# Side-chain replacements in a minibinder against a bacterial transcriptional regulator

The target is a bacterial transcriptional regulator with this sequence: MTVGRNLRPHNQKLRLRAVSDFTMSKKEIRELTKAELEVMQILWDKGEAFVSELLEAMPEPRPAYNTVSTIVRILEKKGVVGYTPVGKSHRYRPLVAKEAYTRSFMNSVMSNFFDNSLSQMVSFFCEKEDLSVRETERILAIAREAIEKKKGVGR

The starting minibinder is: NFKEAKEDIKKLFIFFPSNEPEAAEEVKEIRKELKEADPKEVKKIFKRLLKKFLPSFIKLILEYLN

Predicted complex (target, then binder):
């Protein structure tokens, strides 16, 4: 009975839900601790690394090797890093691009501080009491470039 | 969300330079203020942080707009 009942919209919704479950790990990406994000910064900069290389890139005082190893395993469980076995070691790499994390993080900032309003964000930078003329001109130039890029016109 | 707002402020320090002694001291003070902050104070702390680290925040804006 159920074997012959293959409704395409239903099956696509089920498959999309499975993909959405993986995409819903996005909340966990926003929930990275400071220590986890520090490790991610090193991985994004290097592209891939062993735990020993992560440790070497950390500022003094360095944490213990096992501390960094534990952090990387937590990141793996969160789906944010993957690895390739190399002998007895694991070579870790990010599974989430730095740009994707930054966009997710900035969405939270927009929601929490700017009411999801681009005009409020622009107004924040254009408040005369808080910014110099030079800083205001930089922000306006950046906004102008972004608008022209969206229009697809270089003029 | 008030709790997310506090966490967002703490995470901004990762995107901002932390090697400067003055920056490290400012971060320490902001963490103390954030612990007891109400929603109005959280927004004021956010503005102060962004003014101190404006070039770093502009980089985040550029990534967001792309």
């Amino acid at each position: 009975m159920t074997v012959g009942r293959n409704l395409r919209p239903h099956n696509q919704k089920l498959r999309l839900r499975a993909v959405s479950d993986f995409t819903m790990s996005k909340k966990e990406i926003r929930e990275l601790t400071k220590a986890e994000l520090e490790v991610m910064q090193i991985l994004w900069d290097k592209g891939e690394a062993f735990v020993s290389e992560l440790l070497e890139a950390m500022p003094e005082p360095r944490p213990a090797y096992n501390t960094v190893s534990t952090i990387v395993r937590i990141l793996e469980k969160k789906g944010v890093v993957g690895y390739t076995p190399v002998g007895k070691s694991h070579r870790y790499r990010p599974l989430v691009a730095k740009e994707a994390y930054t966009r997710s993080f900035m969405n939270s900032v927009m929601s929490n501080f700017f009411d999801n309003s681009l005009s409020q964000m622009v107004s924040f930078f254009c408040e005369k009491e808080d910014l110099s003329v030079r800083e205001t001109e930089r922000i306006l130039a950046i906004a102008r470039e972004a608008i022209e890029k969206k229009k697809g016109v270089g003029r | 969300n008030f709790k997310e707002a506090k966490e967002d402020i703490k995470k901004l320090f990762i995107f901002f330079p932390s090697n400067e002694p003055e920056a490290a001291e400012e971060v320490k003070e902001i963490r103390k203020e954030l612990k007891e902050a109400d929603p109005k104070e959280v927004k004021k702390i956010f503005k102060r942080l962004l003014k101190k680290f404006l070039p770093s925040f502009i980089k985040l804006i550029l990534e967001y707009l792309n």

All structures and effects here come from comparing computed models, not from measurements.

## Phe46Leu/Ile61Ser/Tyr64Trp

Phe46Leu/Ile61Ser/Tyr64Trp is predicted to weaken binding relative to the starting design. Originally, binder Phe46 rests against target Val109, Phe113 and Phe114, and binder Ile61 against target Met121 and Phe125. Binder Tyr64 lies along target Arg103, Met106 and Met110 and hydrogen-bonds to Asn107. The variant cannot be placed reliably, so the cause is uncertain, though a small, polar serine seems a poor match for hydrophobic partners.

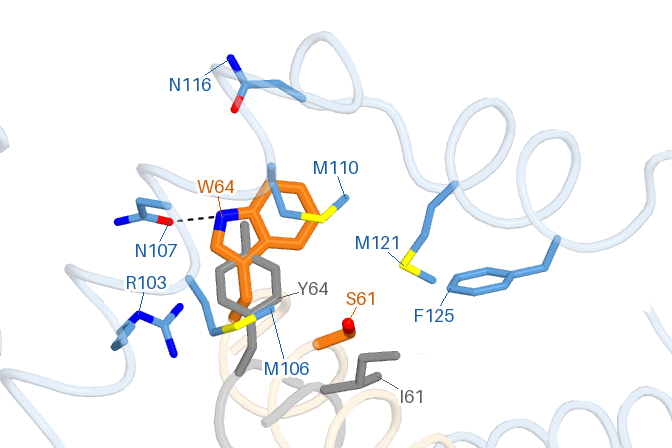
Tyr64Trp and Ile61Ser, old side chains in gray and new in orange, with target residues including Met106, Asn107, Met121 and Phe125 in blue. Here and below, any dashes link polar atoms that lie close in one sampled model; the text goes by what most predictions agree on, which may be fewer bonds.

## Val42Ile/Leu54Val/Leu62Phe

Val42Ile/Leu54Val/Leu62Phe is expected to be a weaker binder than the start. Beforehand, binder Val42 touches target Phe113, binder Leu54 meets target Phe125 and Glu135, and binder Leu62 meets target Ile142. All the replacements stay hydrophobic, which points to a problem of shape, but there is no dependable model of the new complex to show where.

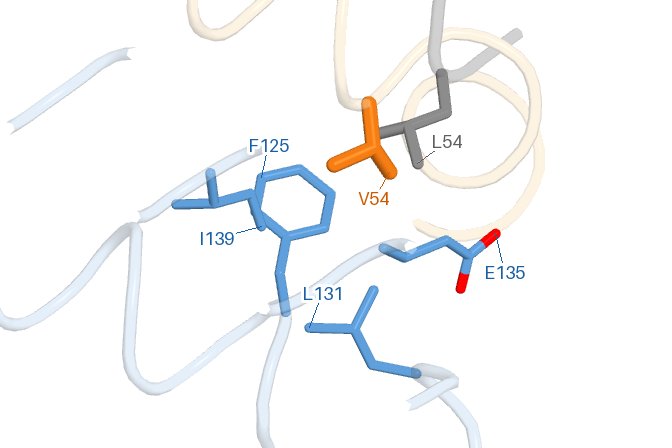
Leu54Val with target Phe125, Leu131, Glu135 and Ile139.

## Leu12Ala/Ile58Val/Asn66Gly

Leu12Ala/Ile58Val/Asn66Gly gives a predicted loss, leaving the start as the best design so far. There, binder Leu12 and Ile58 lean on target Phe105 and Ile142, respectively, and the backbone of binder Asn66 hydrogen-bonds to target Arg103. The variant's position is uncertain. Trimming hydrophobic side chains plausibly leaves gaps in the packing.

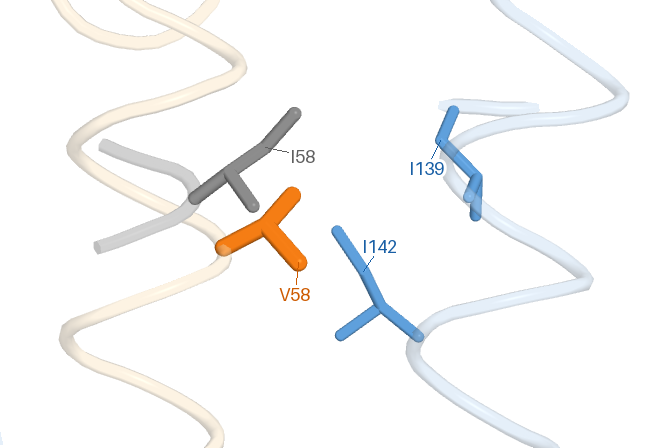
Ile58Val with target Ile139 and Ile142.

## Asp8Ile

Asp8Ile is predicted to strengthen binding greatly and is carried forward. In the binder's first helix, Asp8 hydrogen-bonds to target Ser108 and Asn112 while lying against the nonpolar Phe105 and Val109. Isoleucine gives up those bonds, keeps the same neighbours and also reaches target Phe113. Binder Phe15 picks up target Leu37 as well.

Burying a carboxylate is costly because it must shed its water. The gain may therefore come from taking a charge out of this largely hydrophobic patch as much as from the added packing.

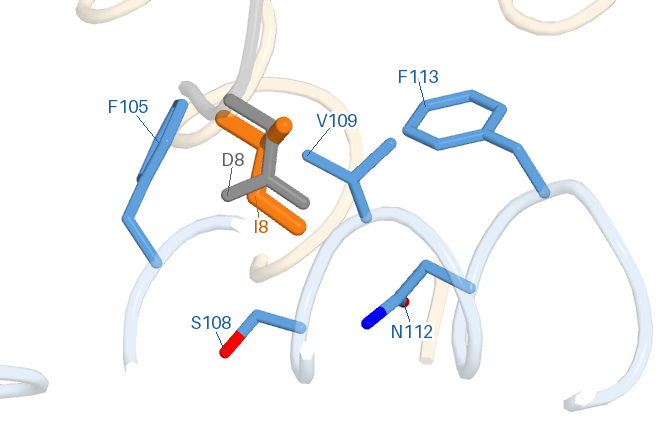
Asp8Ile with target Phe105, Ser108, Val109, Asn112 and Phe113.

## Glu4Ile/Ile8Ala/Ile58Val

A large predicted loss follows when Glu4Ile/Ile8Ala/Ile58Val is made in the Asp8Ile design. No trustworthy arrangement emerges, but isoleucine cannot make binder Glu4's hydrogen bond to target Asn112, and alanine probably leaves much of Ile8's space empty. Binder Ile58 has no consistent target contact at this stage, making the first-helix replacements the likelier causes.

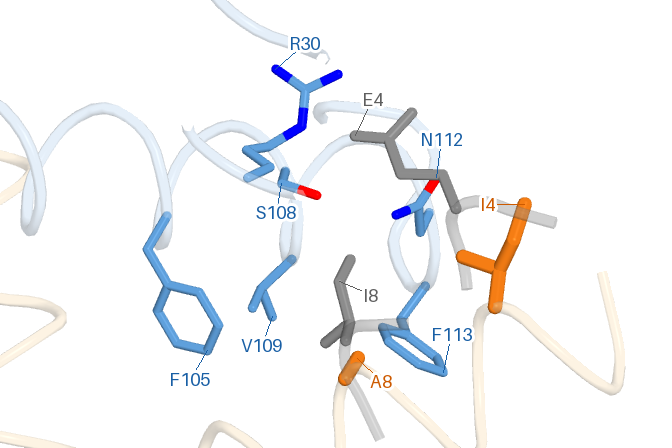
Ile8Ala and Glu4Ile with target Phe105, Ser108, Val109, Asn112 and Phe113.

## Ala5Lys/Phe46Leu/Leu62Ser

Ala5Lys/Phe46Leu/Leu62Ser is expected to be a stronger binder and becomes the best design so far. Binder Lys5 keeps alanine's contact with target Phe113 and extends to Asn112. In the binder's third helix, Leu46 stays on target Phe113 but trades Val109 and Phe114 for Phe124. Binder position 62 only grazes target Ile142, before and after.

Binder Lys47 also gains a hydrogen bond to the backbone of target Phe124, while binder Leu50 leaves that residue. The interface seems to settle differently, and no single replacement can take the credit.

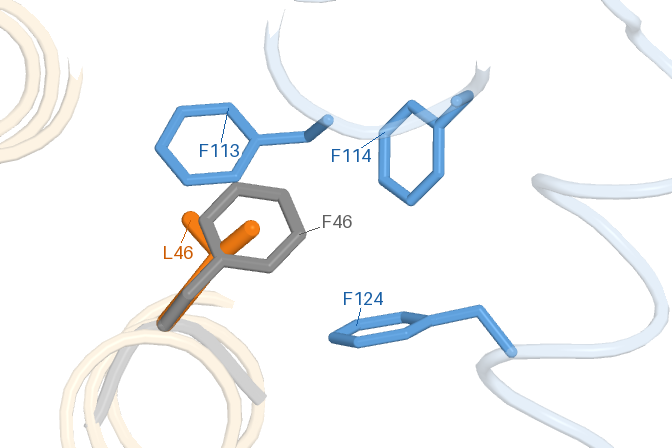
Phe46Leu with target Phe113, Phe114 and Phe124, the old binder superimposed on the new pose.

## Glu4Asp/Lys47Glu/Phe57Met

Glu4Asp/Lys47Glu/Phe57Met is predicted to weaken binding sharply. Reversing the charge at binder position 47 removes a salt bridge to target Asp130 and the hydrogen bond to the Phe124 backbone. The shorter binder Asp4 no longer bonds to target Asn112, and binder Met57 keeps target Phe125 but loses Met106. Each replacement gives something up, so the damage may be shared.

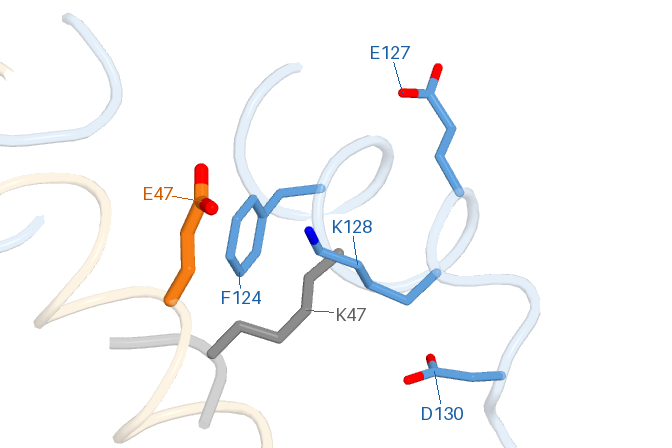
Lys47Glu with target Phe124, Glu127, Lys128 and Asp130.

## Glu4Arg

Glu4Arg leaves predicted binding about the same and is not kept. Binder Arg4 still lies against target Asn112, but exchanges the hydrogen bond there for a salt bridge with target Glu31. One polar interaction apparently substitutes for the other, suggesting that a long side chain of either charge can serve here.

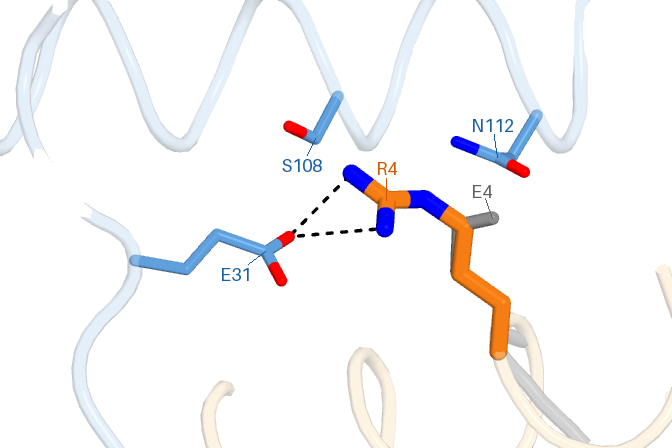
Glu4Arg with target Glu31, Ser108 and Asn112.

## Ser62Phe

With Ser62Phe, expected binding is essentially unchanged, so serine stays. Where binder Ser62 hardly reaches target Ile142, the ring meets target Leu118, Ala143 and Ile147. Other contacts come and go, with binder Leu54 losing target Glu135, for example. Such shifts may offset the added hydrophobic packing.

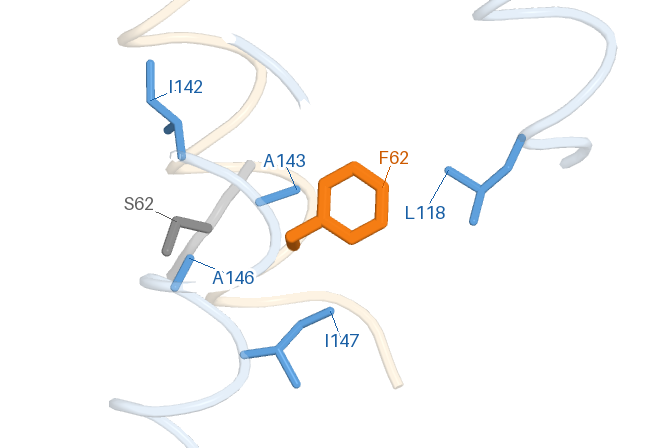
Ser62Phe with target Leu118, Ile142, Ala143 and Ile147.

## Ile14Val/Phe15Met/Glu63Ile

Ile14Val/Phe15Met/Glu63Ile brings a predicted gain, and all three replacements are carried forward. Binder Val14 keeps target Lys34, Leu37 and Glu38 but lets go of Gln41. Binder Met15 keeps target Leu37, Thr102 and Phe105 but loses Tyr101. In the binder's fourth helix, Ile63 retains a backbone hydrogen bond to target Arg103 and adds packing against Glu99 and Thr102.

Removing a negative charge near target Glu99 could help, as could a new salt bridge from binder Lys51 to target Asp130, but neither effect is isolated.

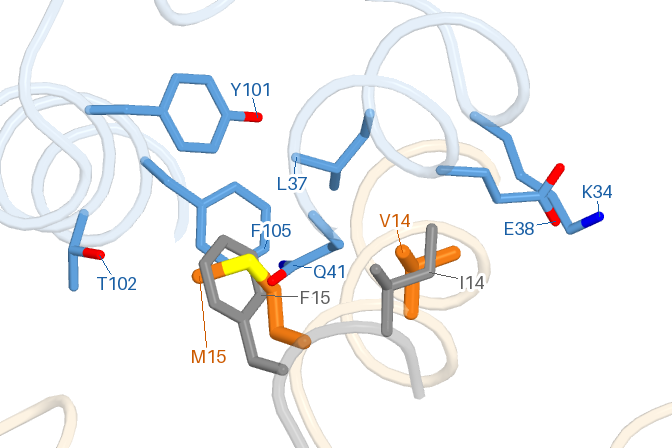
Phe15Met and Ile14Val with target Lys34, Leu37, Glu38, Thr102 and Phe105.

## Lys11Asp/Lys47Asp/Leu65Val

Compared with the best design so far, Lys11Asp/Lys47Asp/Leu65Val is expected to be a weaker binder. Binder Lys11 hydrogen-bonds to the backbone of target Leu32 and runs along Thr33, Leu37 and Phe105, of which aspartate keeps only Phe105. Binder Asp47 swaps a salt bridge with target Glu127 for one with Lys128 and loses the bond to the Phe124 backbone. Binder Val65 adds hydrophobic contacts but drops a backbone bond to target Lys149. Losing the lysines' reach and hydrogen-bond donors is a plausible cause.

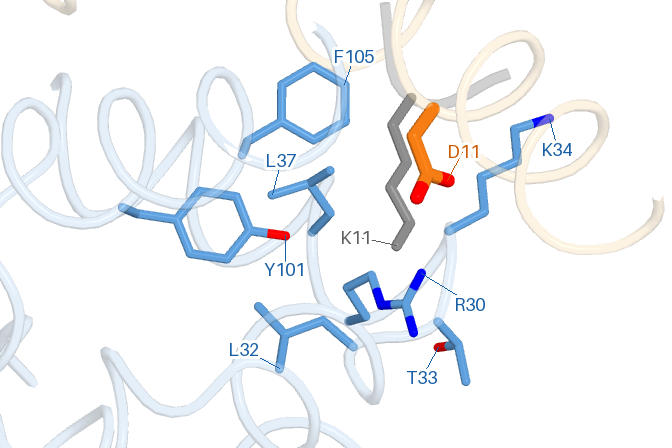
Lys11Asp with target Leu32, Thr33, Leu37 and Phe105.

## Lys5Asn/Ile9Ala/Tyr64Arg

For Lys5Asn/Ile9Ala/Tyr64Arg, the predicted loss is large. Binder Lys5 and Ile9 normally cover target Phe113, while binder Tyr64 sits on target Met106, Asn107 and Met110. With no reliable structure for the variant, the reasons are inferred: shorter side chains may uncover the phenylalanine, and arginine would bring a charge against the methionines.

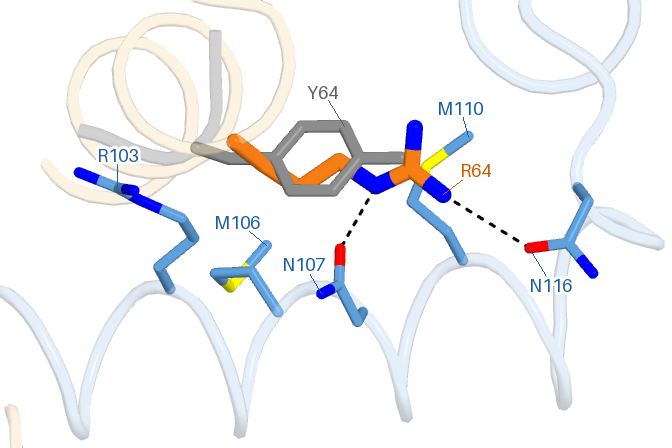
Tyr64Arg with target Arg103, Met106, Asn107 and Met110.

## Val14Ile/Leu46Glu/Tyr64Trp

Val14Ile/Leu46Glu/Tyr64Trp is expected to be a much weaker binder. Its placement on the target is unresolved. Isoleucine at binder position 14 merely restores the original residue, whereas Leu46Glu puts a carboxylate where leucine lay against target Phe113 and Phe124. That is the chemical suspect, although the bulkier binder Trp64 may also fit poorly against target Met106 and Met110.

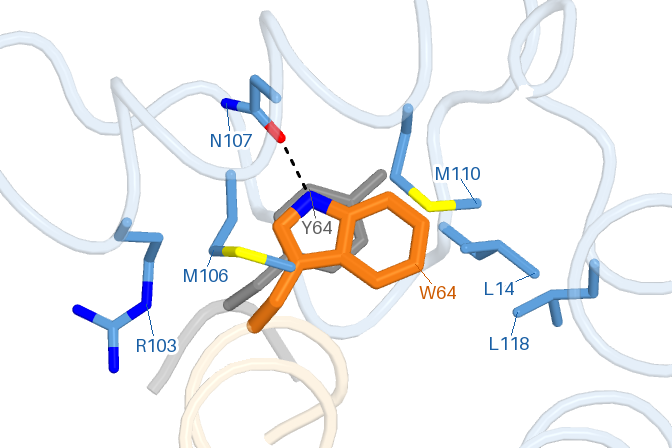
Tyr64Trp with target Arg103, Met106, Asn107, Met110 and Leu118.

## Lys43Met/Leu50Val/Leu54Phe

Lys43Met/Leu50Val/Leu54Phe makes no clear difference to predicted binding and is not adopted. Binder Met43 adds target Phe113 to its contact with Phe124, and binder Val50 stays on target Phe125. Binder Phe54 leaves target Phe125 and gains Leu131 and Arg138. Losses elsewhere, including binder Lys51's salt bridge to target Asp130, may cancel the new packing.

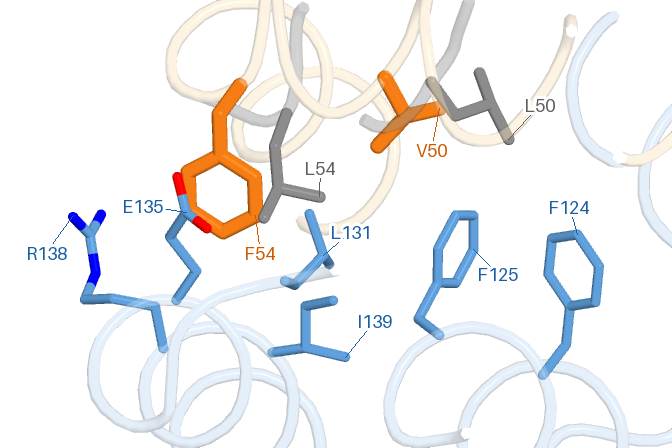
Leu54Phe and Leu50Val with target Phe125, Leu131, Glu135, Arg138 and Ile139.

## Ile61Leu

Predicted binding holds about level with Ile61Leu, and isoleucine is retained. Both isomers touch target Met121 and Ile142, so this site appears to accept a hydrophobic side chain of that size with either branching pattern.

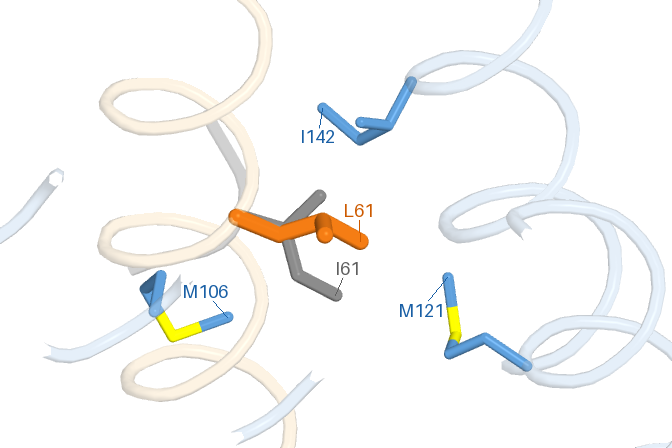
Ile61Leu with target Met106, Met121 and Ile142.

## Lys10Pro/Leu12Phe/Leu60Arg

Lys10Pro/Leu12Phe/Leu60Arg is predicted to weaken binding substantially. Binder Arg60 keeps leucine's contact with target Met106 but brings its positive charge close to target Lys98. Binder Phe12 stays on target Phe105, and binder position 10 only brushes target Lys34 either way. Proline, however, lacks the backbone NH that a helix needs, and binder Glu4 and Ile9 in the same helix lose their packing on target Asn112 and Phe113. Helix strain and charge repulsion could both contribute.

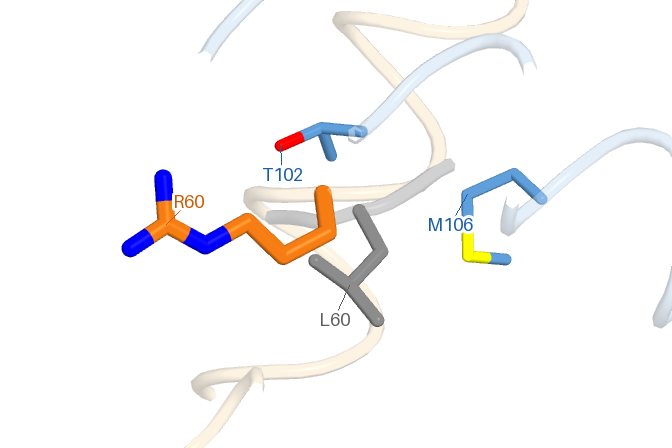
Leu60Arg with target Thr102 and Met106.

## Val42Asp

Val42Asp alone produces a large predicted loss. Binder Val42 touches target Phe113, while aspartate finds no lasting partner on the target. Further along the helix, binder Leu46 loses target Phe124, and binder Lys47 loses both its bond to that residue's backbone and its salt bridge to target Glu127. A charge beside this aromatic patch probably disturbs how the third helix is seated.

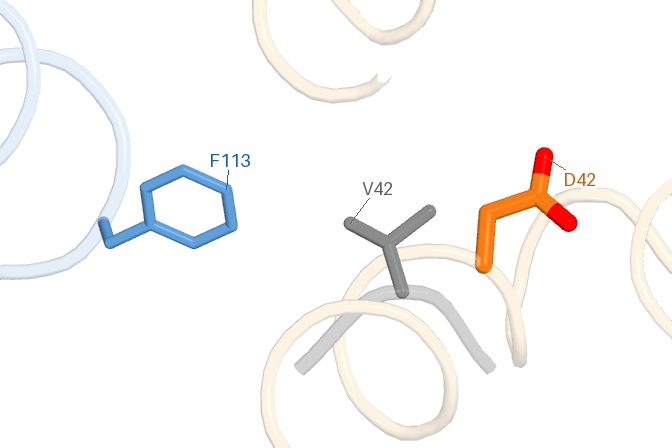
Val42Asp with target Phe113.

## Phe2Leu

Phe2Leu is predicted to be roughly neutral and is not carried forward. Neither side chain at binder position 2 makes persistent contact with the target, which likely explains the tolerance.

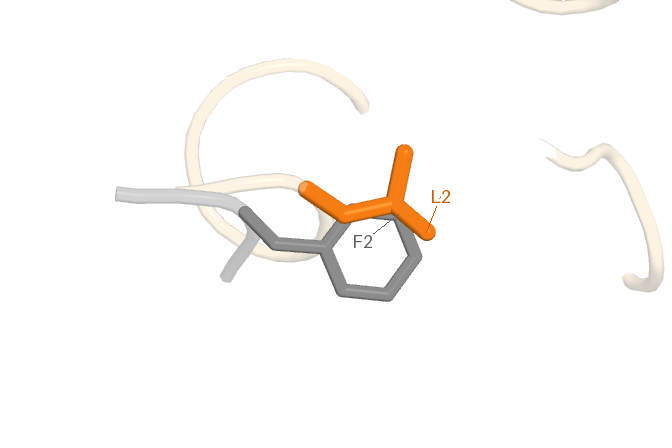
Phe2Leu, with no target residue near enough to be drawn.

## Ile8Asn/Lys10Glu/Met15Phe

Ile8Asn/Lys10Glu/Met15Phe is expected to bind about as well as the best design so far, which stays in place. Binder Asn8 loses target Phe105 but hydrogen-bonds to Ser108 and Asn112, as the original aspartate did, and touches Val109 and Phe113. Binder Glu10 remains peripheral, and binder Phe15 regains target Tyr101. The result suggests that aspartate's drawback was its charge more than its polarity, though the accompanying replacements could mask a cost.

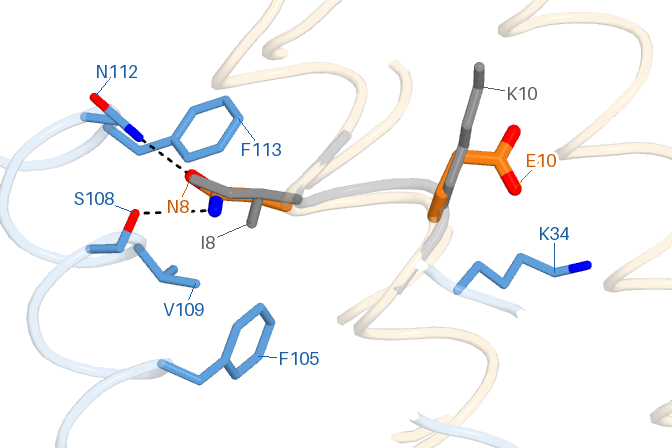
Ile8Asn and Lys10Glu with target Lys34, Phe105, Ser108, Asn112 and Phe113.

## What the predictions favor for this target

The best design overall carries Ala5Lys/Asp8Ile/Ile14Val/Phe15Met/Phe46Leu/Leu62Ser/Glu63Ile. It is expected to be a far stronger binder than the start, and its interface is modelled with confidence.

Its sequence is: NFKEKKEIIKKLFVMFPSNEPEAAEEVKEIRKELKEADPKEVKKILKRLLKKFLPSFIKLISIYLN

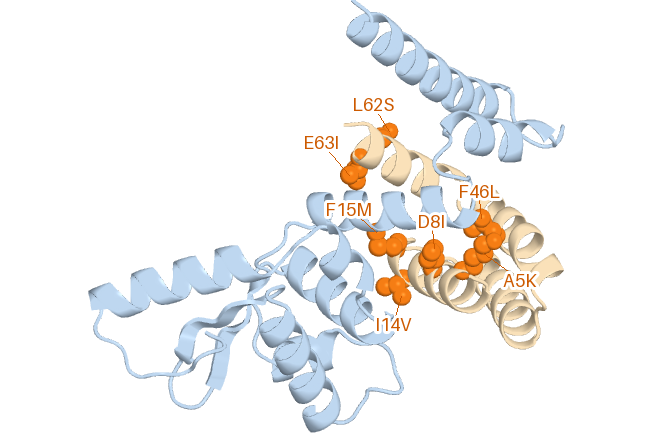
The final complex, with the target in pale blue, the binder in pale orange and side chains that differ from the start as orange spheres.

The predictions favor hydrophobic coverage of the target's phenylalanines and methionines. In the binder's first helix, Ile8, Ile9, Leu12 and Met15 together cover target Phe105 and Phe113. In its third, Val42, Leu46 and Leu50 span target Phe113, Phe124 and Phe125. In its fourth, Leu54, Phe57, Leu60, Ile61 and Tyr64 spread over target Phe125, Met106, Met121 and Met110. The clearest evidence, from single replacements, supports an uncharged residue at binder position 8 and a nonpolar one at 42.

Around that core, the models favor lysines at binder positions 11 and 47, which reach the target backbone, and a long polar side chain at 4. They also favor valine, methionine and isoleucine as a set at binder positions 14, 15 and 63. These preferences rest mostly on combined replacements and are less certain. Binder positions 2 and 61 accept leucine, and extra bulk at 62 brings no predicted benefit.

Above all, the predictions argue against aspartate at binder positions 8 and 42. More tentatively, they disfavor acidic residues at 11, 46 and 47, alanine at 8, 9 and 12, serine at 61, arginine at 60, arginine or tryptophan in place of Tyr64, and proline within the binder's first helix.